Client: The target is NinG protein: MKWSVLNDYLMVSDTQPPYKVCKLLVAGEAHYRASVQGEFICTPVATAKEACGVCERHHQITYPREVA

The starting minibinder is: NEPETPYRAVLQLSPRERVVVRREGVPAGIRRELRRRLRRIARRYRRPARARRAMIYVLHMFIDLYGVPLPMDIYRRPAQ

The predicted pose of the binder on its target:
Amino acid sequence: MKWSVLNDYLMVSDTQPPYKVCKLLVAGEAHYRASVQGEFICTPVATAKEACGVCERHHQITYPREVA
Amino acid sequence: NEPETPYRAVLQLSPRERVVVRREGVPAGIRRELRRRLRRIARRYRRPARARRAMIYVLHMFIDLYGVPLPMDIYRRPAQ
Repeated sequence: MKWSVLNDYLMVSDTQPPYKVCKLLVAGEAHYRASVQGEFICTPVATAKEACGVCERHHQITYPREVA
Repeated sequence: NEPETPYRAVLQLSPRERVVVRREGVPAGIRRELRRRLRRIARRYRRPARARRAMIYVLHMFIDLYGVPLPMDIYRRPAQ
């Protein structure tokens, strides 16, 4: 899956349905959270990589496609 | 000078902490609603860590729900 950056704090995947990863700074520390269809699918994580990984796993489980 | 900072304070949490948003791209109505919700959280939760978690949830929700094009942040001032 590929990600488009809408702004400094929001990314959206190219999948259907699209996933979102939002970034929030708390005292300069980043907190990322993933969602799909208006529902959060994880608790806040420290990196965008972790949040995107949650989205990829969720997508593979929910919409099983050829993995390799 | 205040006009040069890229951030606007929404709520003062303590002498050392405040919630800020980007000055550009966040409509005044959304800022007011955010302030109202954050004030409610600050009054409801006695423990700072619980209040902080609830505030982080609301901030993520506002980004996700309203599609705010600029970031929201909690900014901590250095101790004086």

Consultant: The structures and binding effects here are all computed, and it would take experiments to confirm them.

Client: The first round puts tryptophan in place of Leu59 and isoleucine in place of Asp64, both in the binder's second helix. The starting design has no reliable placement on the target, so neither has contacts to cite. Would the pair tighten or loosen the grip?

Consultant: Loosen it, by prediction. The variant cannot be placed reliably either, so contacts offer no explanation, and neither replacement can be blamed separately. The starting design remains the running best.

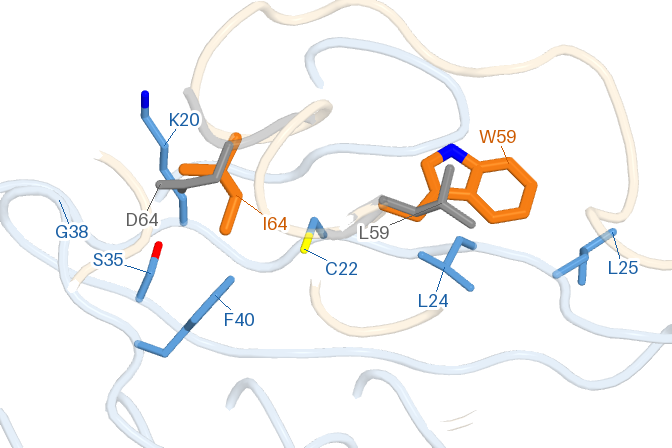
Binder replacements Trp59 and Ile64 are shown with target Lys20, Cys22, Leu24 and Phe40, with old side chains gray, new ones orange and target residues blue. The close-ups each come from a single predicted structure, whose polar contacts are dashed; only those that persist from model to model count as bonds in the text.

Client: If methionine in place of Asp64 were the only difference from the running best, would binding remain the same?

Consultant: No, it is predicted to increase, and the binder now takes up a definite position. Met64 makes a backbone hydrogen bond to target Lys20 and rests against target Ser35, Gly38, Glu39 and Phe40. A flexible, nonpolar side chain probably suits the phenylalanine ring, whereas aspartate would be costly to bury and could repel Glu39. Isoleucine is nonpolar too, but its branched shape or the accompanying tryptophan may have interfered. Met64 is carried forward.

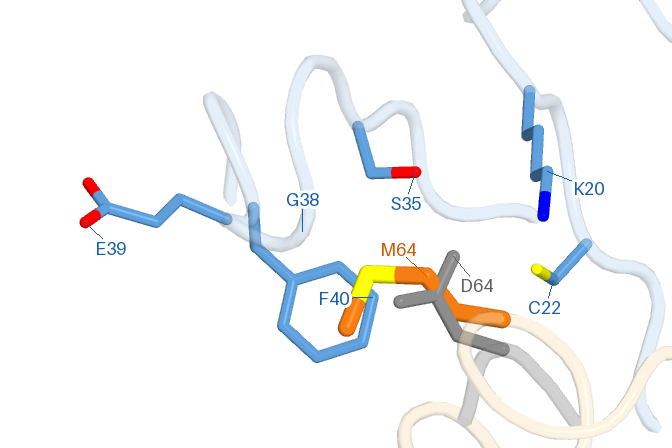
Methionine in place of binder Asp64 is shown with target Lys20, Cys22, Ser35, Gly38, Glu39 and Phe40.

Client: Next come alanine in place of Arg32, a first-helix residue with no lasting target contact, and arginine in place of Pro71, which lies in the third strand against target Tyr9. Is this variant a poorer binder than the running best?

Consultant: No, it is modelled as a better one, and both replacements stay. Ala32 makes no lasting contact either, while Arg71 leans on target Leu25. Binder Ile63 gains contact with target Leu24, and binder Met72 forms a backbone-to-backbone hydrogen bond with target Ala27. Removing proline may free the strand to pair with the target, though this round does not separate the two replacements.

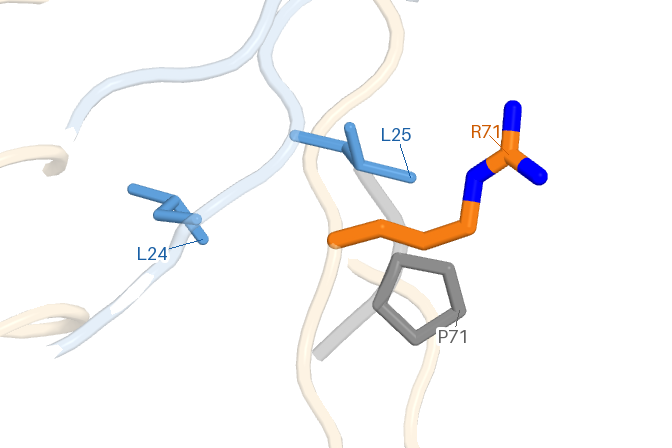
Arginine in place of binder Pro71 is shown with target Leu24 and Leu25, the old binder superimposed on the new pose.

Client: Binder Glu4 sits in a loop with no consistent target partner. Does aspartate in place of Glu4 compromise binding?

Consultant: No, predicted binding about matches the running best, which stays as it is. Asp4 finds no partner either, and shortening a side chain outside the interface while keeping its charge probably changes little.

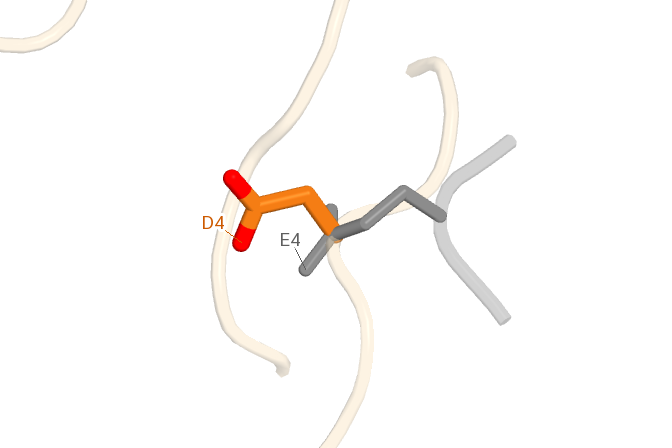
Aspartate in place of binder Glu4 is shown, with no target residue near enough to draw.

Client: How's binding affected by alanine in place of Arg50, which is in the second helix but has no regular contact with the target?

Consultant: It isn't, really, according to the predictions. Ala50 also stays out of the interface, so the arginine apparently contributes little there. The running best is unchanged.

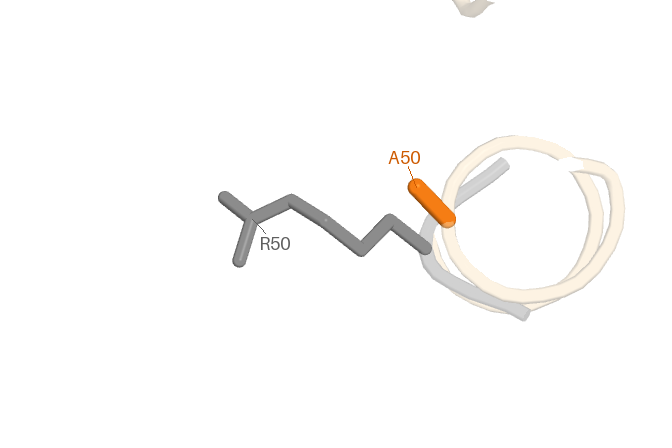
Alanine in place of binder Arg50 is shown, with no target residue within drawing range.

Client: Now take phenylalanine in place of Leu59, tyrosine in place of Pro69 and methionine in place of Leu70. Leu59 rests on target Leu24, while in the binder's loop Pro69 meets target Tyr9 and Leu70 grazes target Leu24 and Leu25. Would these tighten or loosen the grip?

Consultant: Loosen it, in the model, so none is kept. Phe59 still meets Leu24, Tyr69 reaches target Asn7 as well as Tyr9, and Met70 brushes Tyr9 and Leu24. Binder Ile74 also gains contact with target Val26. The added contacts do not explain the decline, although the larger rings may fit less comfortably.

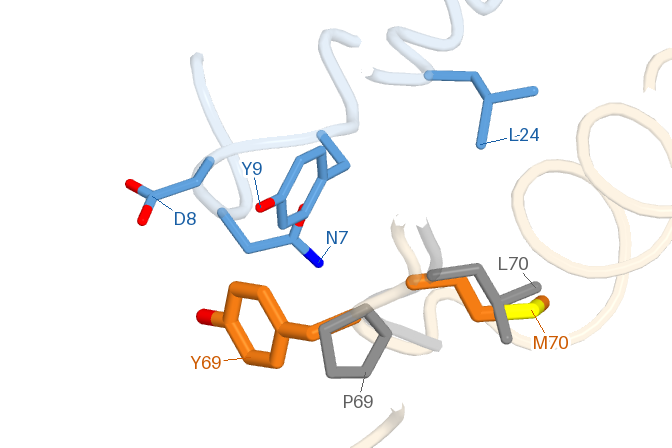
Binder replacements Tyr69 and Met70 are shown with target Asn7, Asp8, Tyr9 and Leu24.

Client: Binder Met61, in the second helix, touches target Phe40, and binder Asp73, in the third strand, just reaches target Ala27. With isoleucine in place of Met61 and tryptophan in place of Asp73, would binding remain the same?

Consultant: No, it is expected to decrease, and the running best stands. Ile61 still touches Phe40, and Trp73 only skims Ala27. Isoleucine may suit the helix less well, or the large tryptophan may be left with little to cover it.

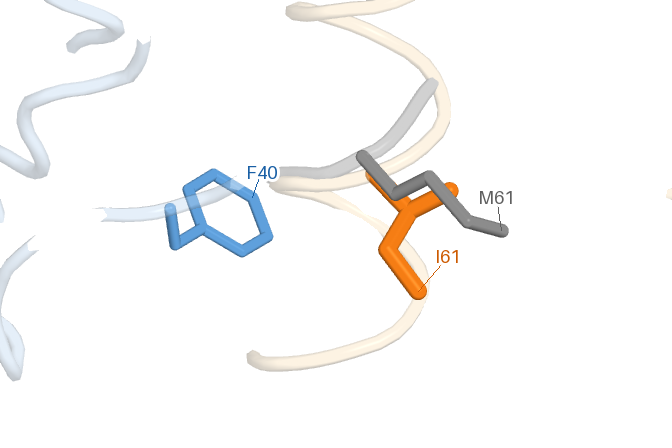
Isoleucine in place of binder Met61 is shown with target Phe40.

Client: What about valine in place of Leu59, the helix residue lying against target Leu24? Is that variant a poorer binder?

Consultant: Yes, it is predicted to be poorer, so Leu59 stays. Val59 still contacts Leu24, but binder Ile63 loses its contact with target Tyr9. Valine is shorter and less favorable in a helix, which may disturb nearby packing. Since the variants with larger rings here also fare worse, leucine's shape may matter, though those carry other replacements.

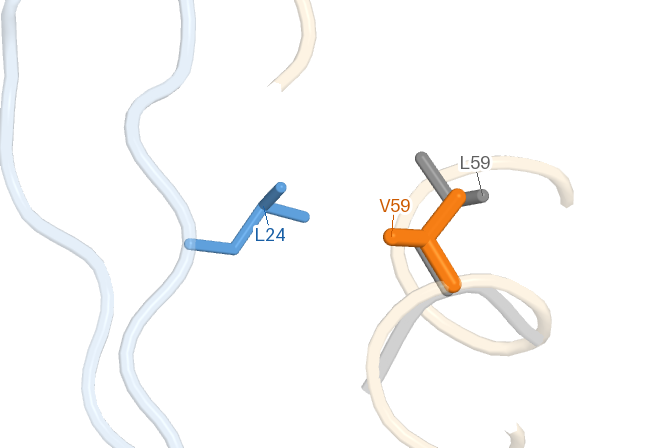
Valine in place of binder Leu59 is shown with target Leu24.

Client: Does isoleucine in place of Leu70, the loop residue in light contact with target Leu24 and Leu25, compromise binding?

Consultant: No, computed binding is about level. Ile70 settles more fully against Leu24, with no evident benefit. This position at the edge of the interface seems to accept either isomer, and the running best keeps leucine.

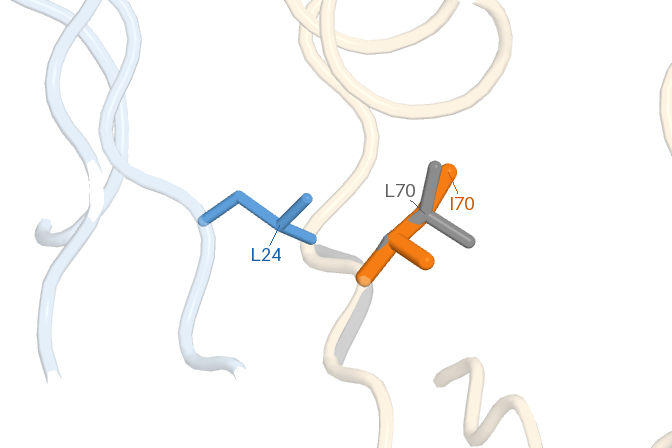
Isoleucine in place of binder Leu70 is shown with target Leu24.

Client: Binder His60, in the second helix, nestles among target Cys22, Leu24, His31, Arg33, Phe40 and Pro44, and hydrogen-bonds to the backbone of His31. How's binding affected by valine in place of His60?

Consultant: Negatively, and the predicted loss is large. The variant has no dependable bound arrangement, so His60 is retained. Valine's small side chain cannot make that hydrogen bond and probably leaves much of the ring's space empty.

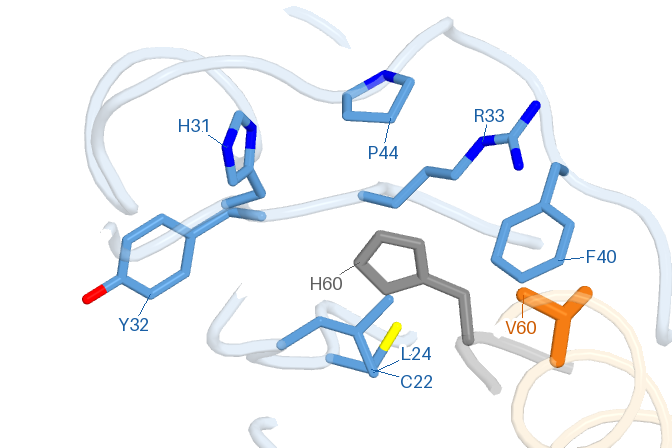
Valine in place of binder His60 is shown with target Cys22, Leu24, His31, Arg33, Phe40 and Pro44.

Client: Another round puts leucine in place of Ile56, isoleucine in place of Met61 and glutamine in place of Val68. In the second helix, Ile56 contacts target Leu24 and Val26, and Met61 contacts target Phe40. Val68, in the loop, grazes target Tyr9. Would the grip tighten or loosen?

Consultant: The prediction is that it loosens greatly, with no clear docking position left, and all three are dropped. Reshaping two nonpolar contacts while making a third polar may spoil the fit. Ile61 has now appeared in two unfavorable variants, but never alone, so the cause remains open.

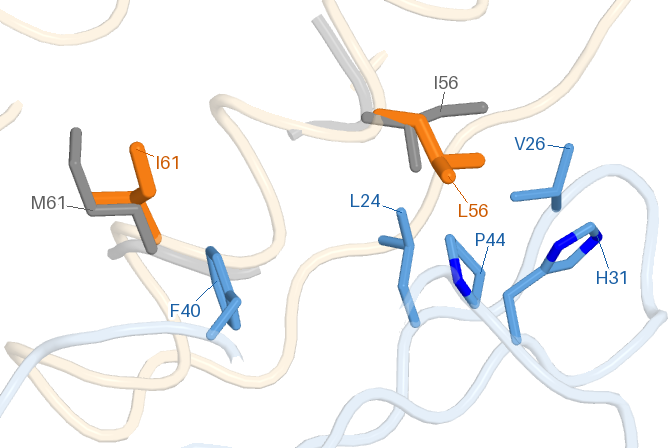
Binder replacements Leu56 and Ile61 are shown with target Leu24, Val26, His31, Phe40 and Pro44.

Client: Binder Gly67, in the loop after the second helix, lightly touches target Asn7 and Leu10. If isoleucine in place of Gly67 were the only difference, would binding remain the same?

Consultant: No, modelled binding falls sharply, and the binder can no longer be placed with confidence. Glycine can adopt backbone angles that isoleucine cannot, and it takes up very little room. Either property could matter where this loop passes the target. Gly67 stays.

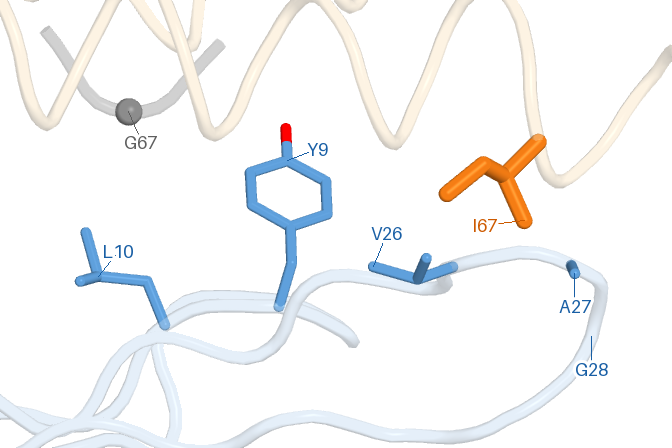
Isoleucine in place of binder Gly67 is overlaid on the earlier design's pose, with target Tyr9, Leu10, Val26, Ala27 and Gly28.

Client: Consider phenylalanine in place of Met61, tyrosine in place of Val68 and lysine in place of Met72. Met61 meets target Phe40, and Val68 skims target Tyr9. Met72, in the third strand, lies on target Val26 and pairs its backbone with those of target Leu25 and Ala27. Is this variant a poorer binder?

Consultant: Yes, far poorer by prediction, with no settled position on the target, so it is set aside. Lysine could in principle keep the backbone bonds, but its charge may sit badly beside Val26. The two new rings could also crowd the interface, and these effects cannot be told apart here.

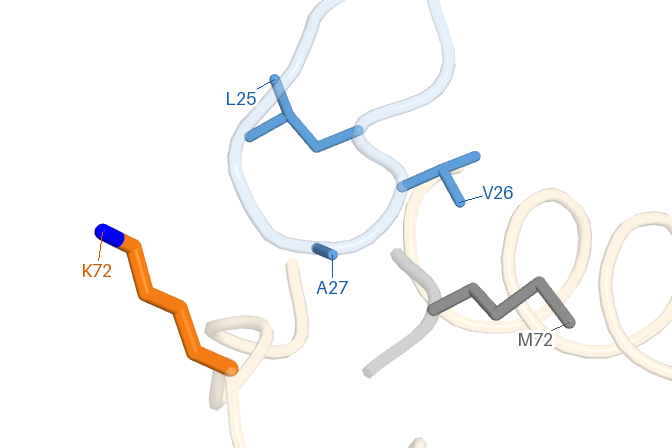
Lysine in place of binder Met72 is overlaid on the earlier design's pose, with target Leu25, Val26 and Ala27.

Client: Does lysine in place of His60 compromise binding? That is the ring that bonds to the backbone of target His31 and sits among target Leu24, Arg33, Phe40 and their neighbors.

Consultant: Yes, severely in the model, and again no reliable complex emerges. Lysine can donate hydrogen bonds, but it would bring a positive charge near Arg33. Together with the valine result, this suggests that the site favors a flat ring that both fills space and makes the bond. The running best keeps His60.

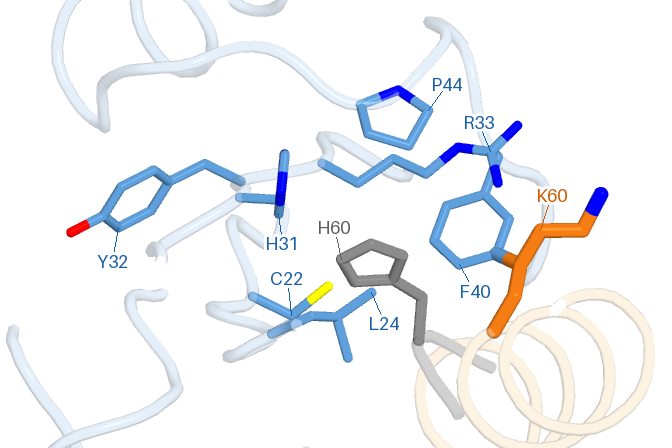
Lysine in place of binder His60 is shown with target Cys22, Leu24, His31, Arg33, Phe40 and Pro44.

Client: How's binding affected by methionine in place of Tyr57, a second-helix residue that presses against target Arg33 and Phe40?

Consultant: Negatively, the predictions say, so Tyr57 remains. Met57 only brushes Arg33, and both it and binder Met61 are out of contact with Phe40. The tyrosine ring probably offers a broad face to the arginine and phenylalanine, and it may help hold Met61 in position.

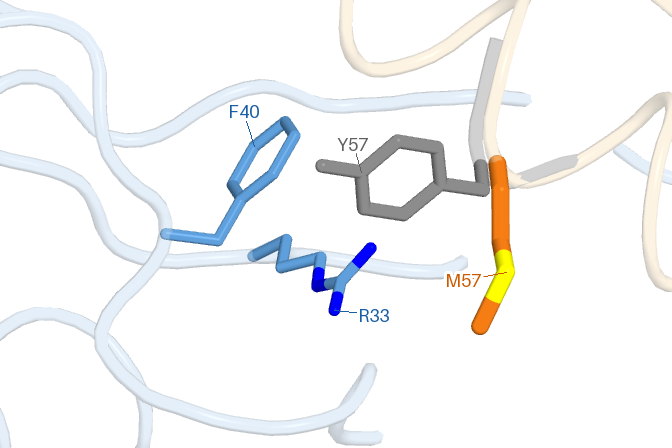
Methionine in place of binder Tyr57 is shown with target Arg33 and Phe40.

Client: The next round combines aspartate in place of Glu4, alanine in place of Gly29 in the first helix, and alanine in place of Arg50. None of the three has a lasting target contact. Would this tighten or loosen the grip?

Consultant: Tighten it, as computed, and all three enter the running best. The new residues also lack steady target partners, so contacts do not explain the gain. Alanine may stabilize the first helix better than glycine, and the other two replacements make little difference individually. Still, Ala29 is not tested alone, so the combination may be responsible.

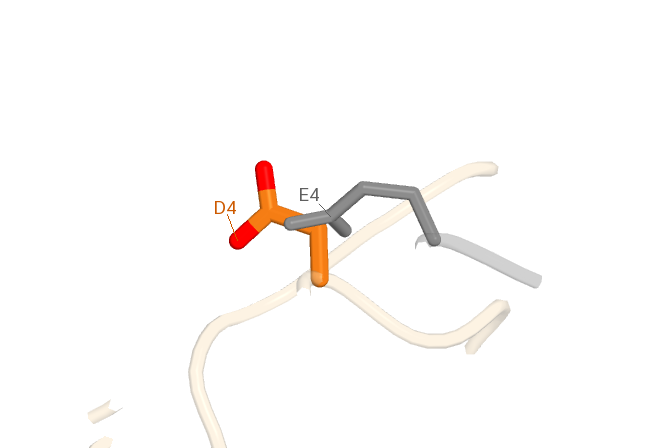
Aspartate in place of binder Glu4 is shown with the old binder superimposed on the new pose and no target residue close enough to draw.

Client: Binder Ile63, in the second helix, sits against target Cys22 and Leu24. With only lysine in place of Ile63, would binding remain the same?

Consultant: No, it is predicted to drop steeply, and the binder loses its defined placement. Those target side chains form a nonpolar patch, where lysine would probably bury a charge with nothing to balance it. Ile63 is kept.

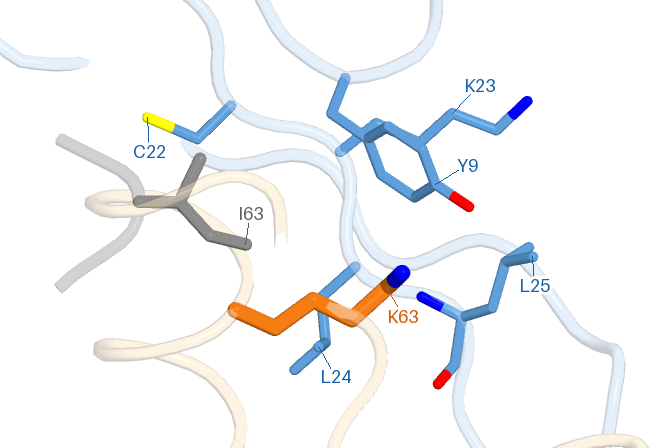
Lysine in place of binder Ile63 is overlaid on the earlier design's pose, with target Tyr9, Cys22, Lys23, Leu24 and Leu25.

Client: Binder Arg23 is a loop residue with no persistent target contact. Is the variant with methionine in place of Arg23 a poorer binder than the running best?

Consultant: No, it is modelled as a far better binder and becomes the running best. Met23 has no persistent target contact either, so the interface gives no direct explanation. Removing a charge from this arginine-rich binder might help its own fold, but that is conjecture.

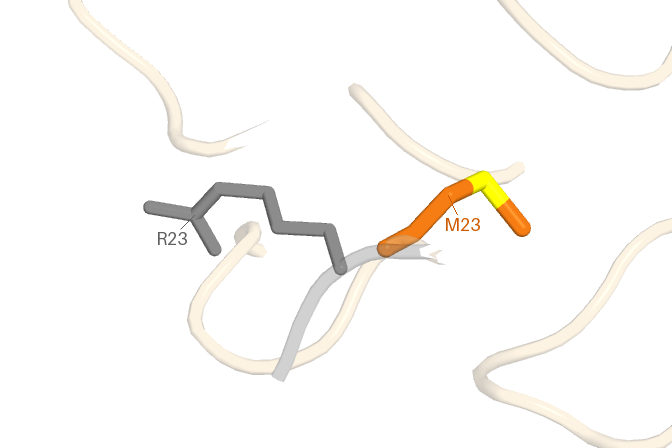
Methionine in place of binder Arg23 is shown, with no target residue near enough to appear.

Client: Now come arginine in place of Met23, aspartate in place of Met64 and proline in place of Arg71. Met23 lies outside the interface, and Arg71 rests on target Leu25. Met64 has its backbone hydrogen bond to target Lys20 and touches target Cys22, Ser35, Gly38 and Phe40. Does restoring these starting residues compromise binding?

Consultant: Yes, the expected loss is large, and no trustworthy bound arrangement remains. That agrees with the earlier gains from each methionine and with the idea that proline hinders strand pairing, although each reversal's share is unknown. None is adopted.

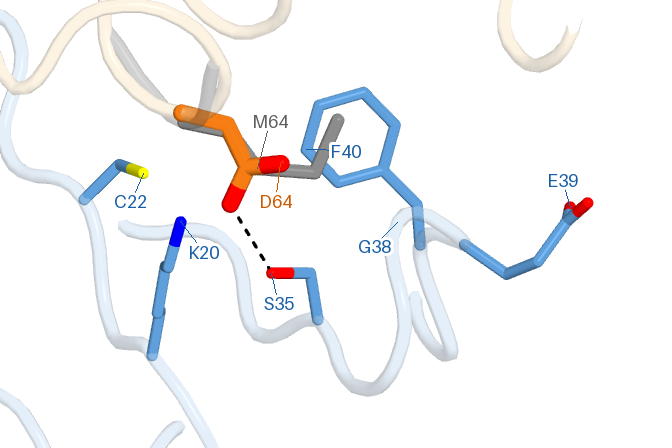
Aspartate in place of binder Met64 is shown with target Lys20, Cys22, Ser35, Gly38, Glu39 and Phe40.

Client: Which design is best overall?

Consultant: The one carrying Asp4, Met23, Ala29, Ala32, Ala50, Met64 and Arg71. It is predicted to bind far better than the start, with a confidently modelled interface. Its sequence is: NEPDTPYRAVLQLSPRERVVVRMEGVPAAIRAELRRRLRRIARRYRRPAAARRAMIYVLHMFIMLYGVPLRMDIYRRPAQ

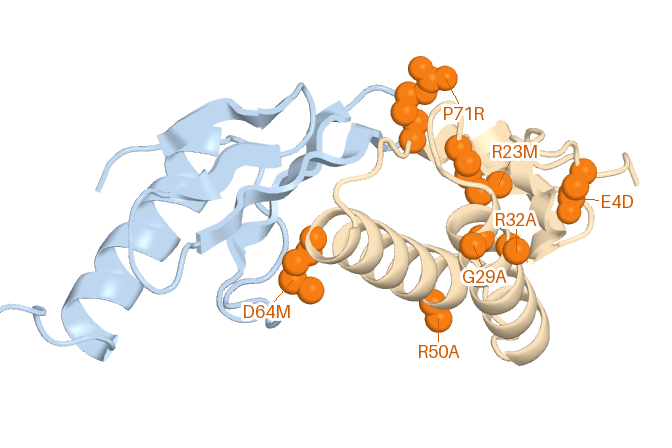
The whole final complex is shown with the target pale blue, the binder pale orange and the side chains that differ from the start as orange spheres.

Client: What does this target want from a binder?

Consultant: The predictions favor a largely nonpolar helix face laid across the target's strands. Binder Ile56, Leu59 and Ile63 supply aliphatic side chains around target Leu24, while binder Tyr57 and Met61 bring an aromatic ring and a flexible chain to target Phe40. Binder His60 combines ring packing with a hydrogen bond to the backbone of target His31, and binder Met64 provides an uncharged, adaptable fit beside target Cys22 and Phe40.

Beyond the helix, they favor glycine at binder position 67, whose backbone bonds to target Tyr9 in the final design, with binder Pro69 against that same tyrosine. A strand follows, where binder Arg71 rests on target Leu25, and binder Met72 covers target Val26 while pairing with the target's backbone.

They disfavor aspartate at binder position 64, lysine at 60 or 63, valine at 59 or 60, loss of the ring at 57, bulk at 67 and probably proline at 71. Extra contacts alone do not ensure better predicted binding, and positions outside the interface, such as binder Met23, can matter a great deal.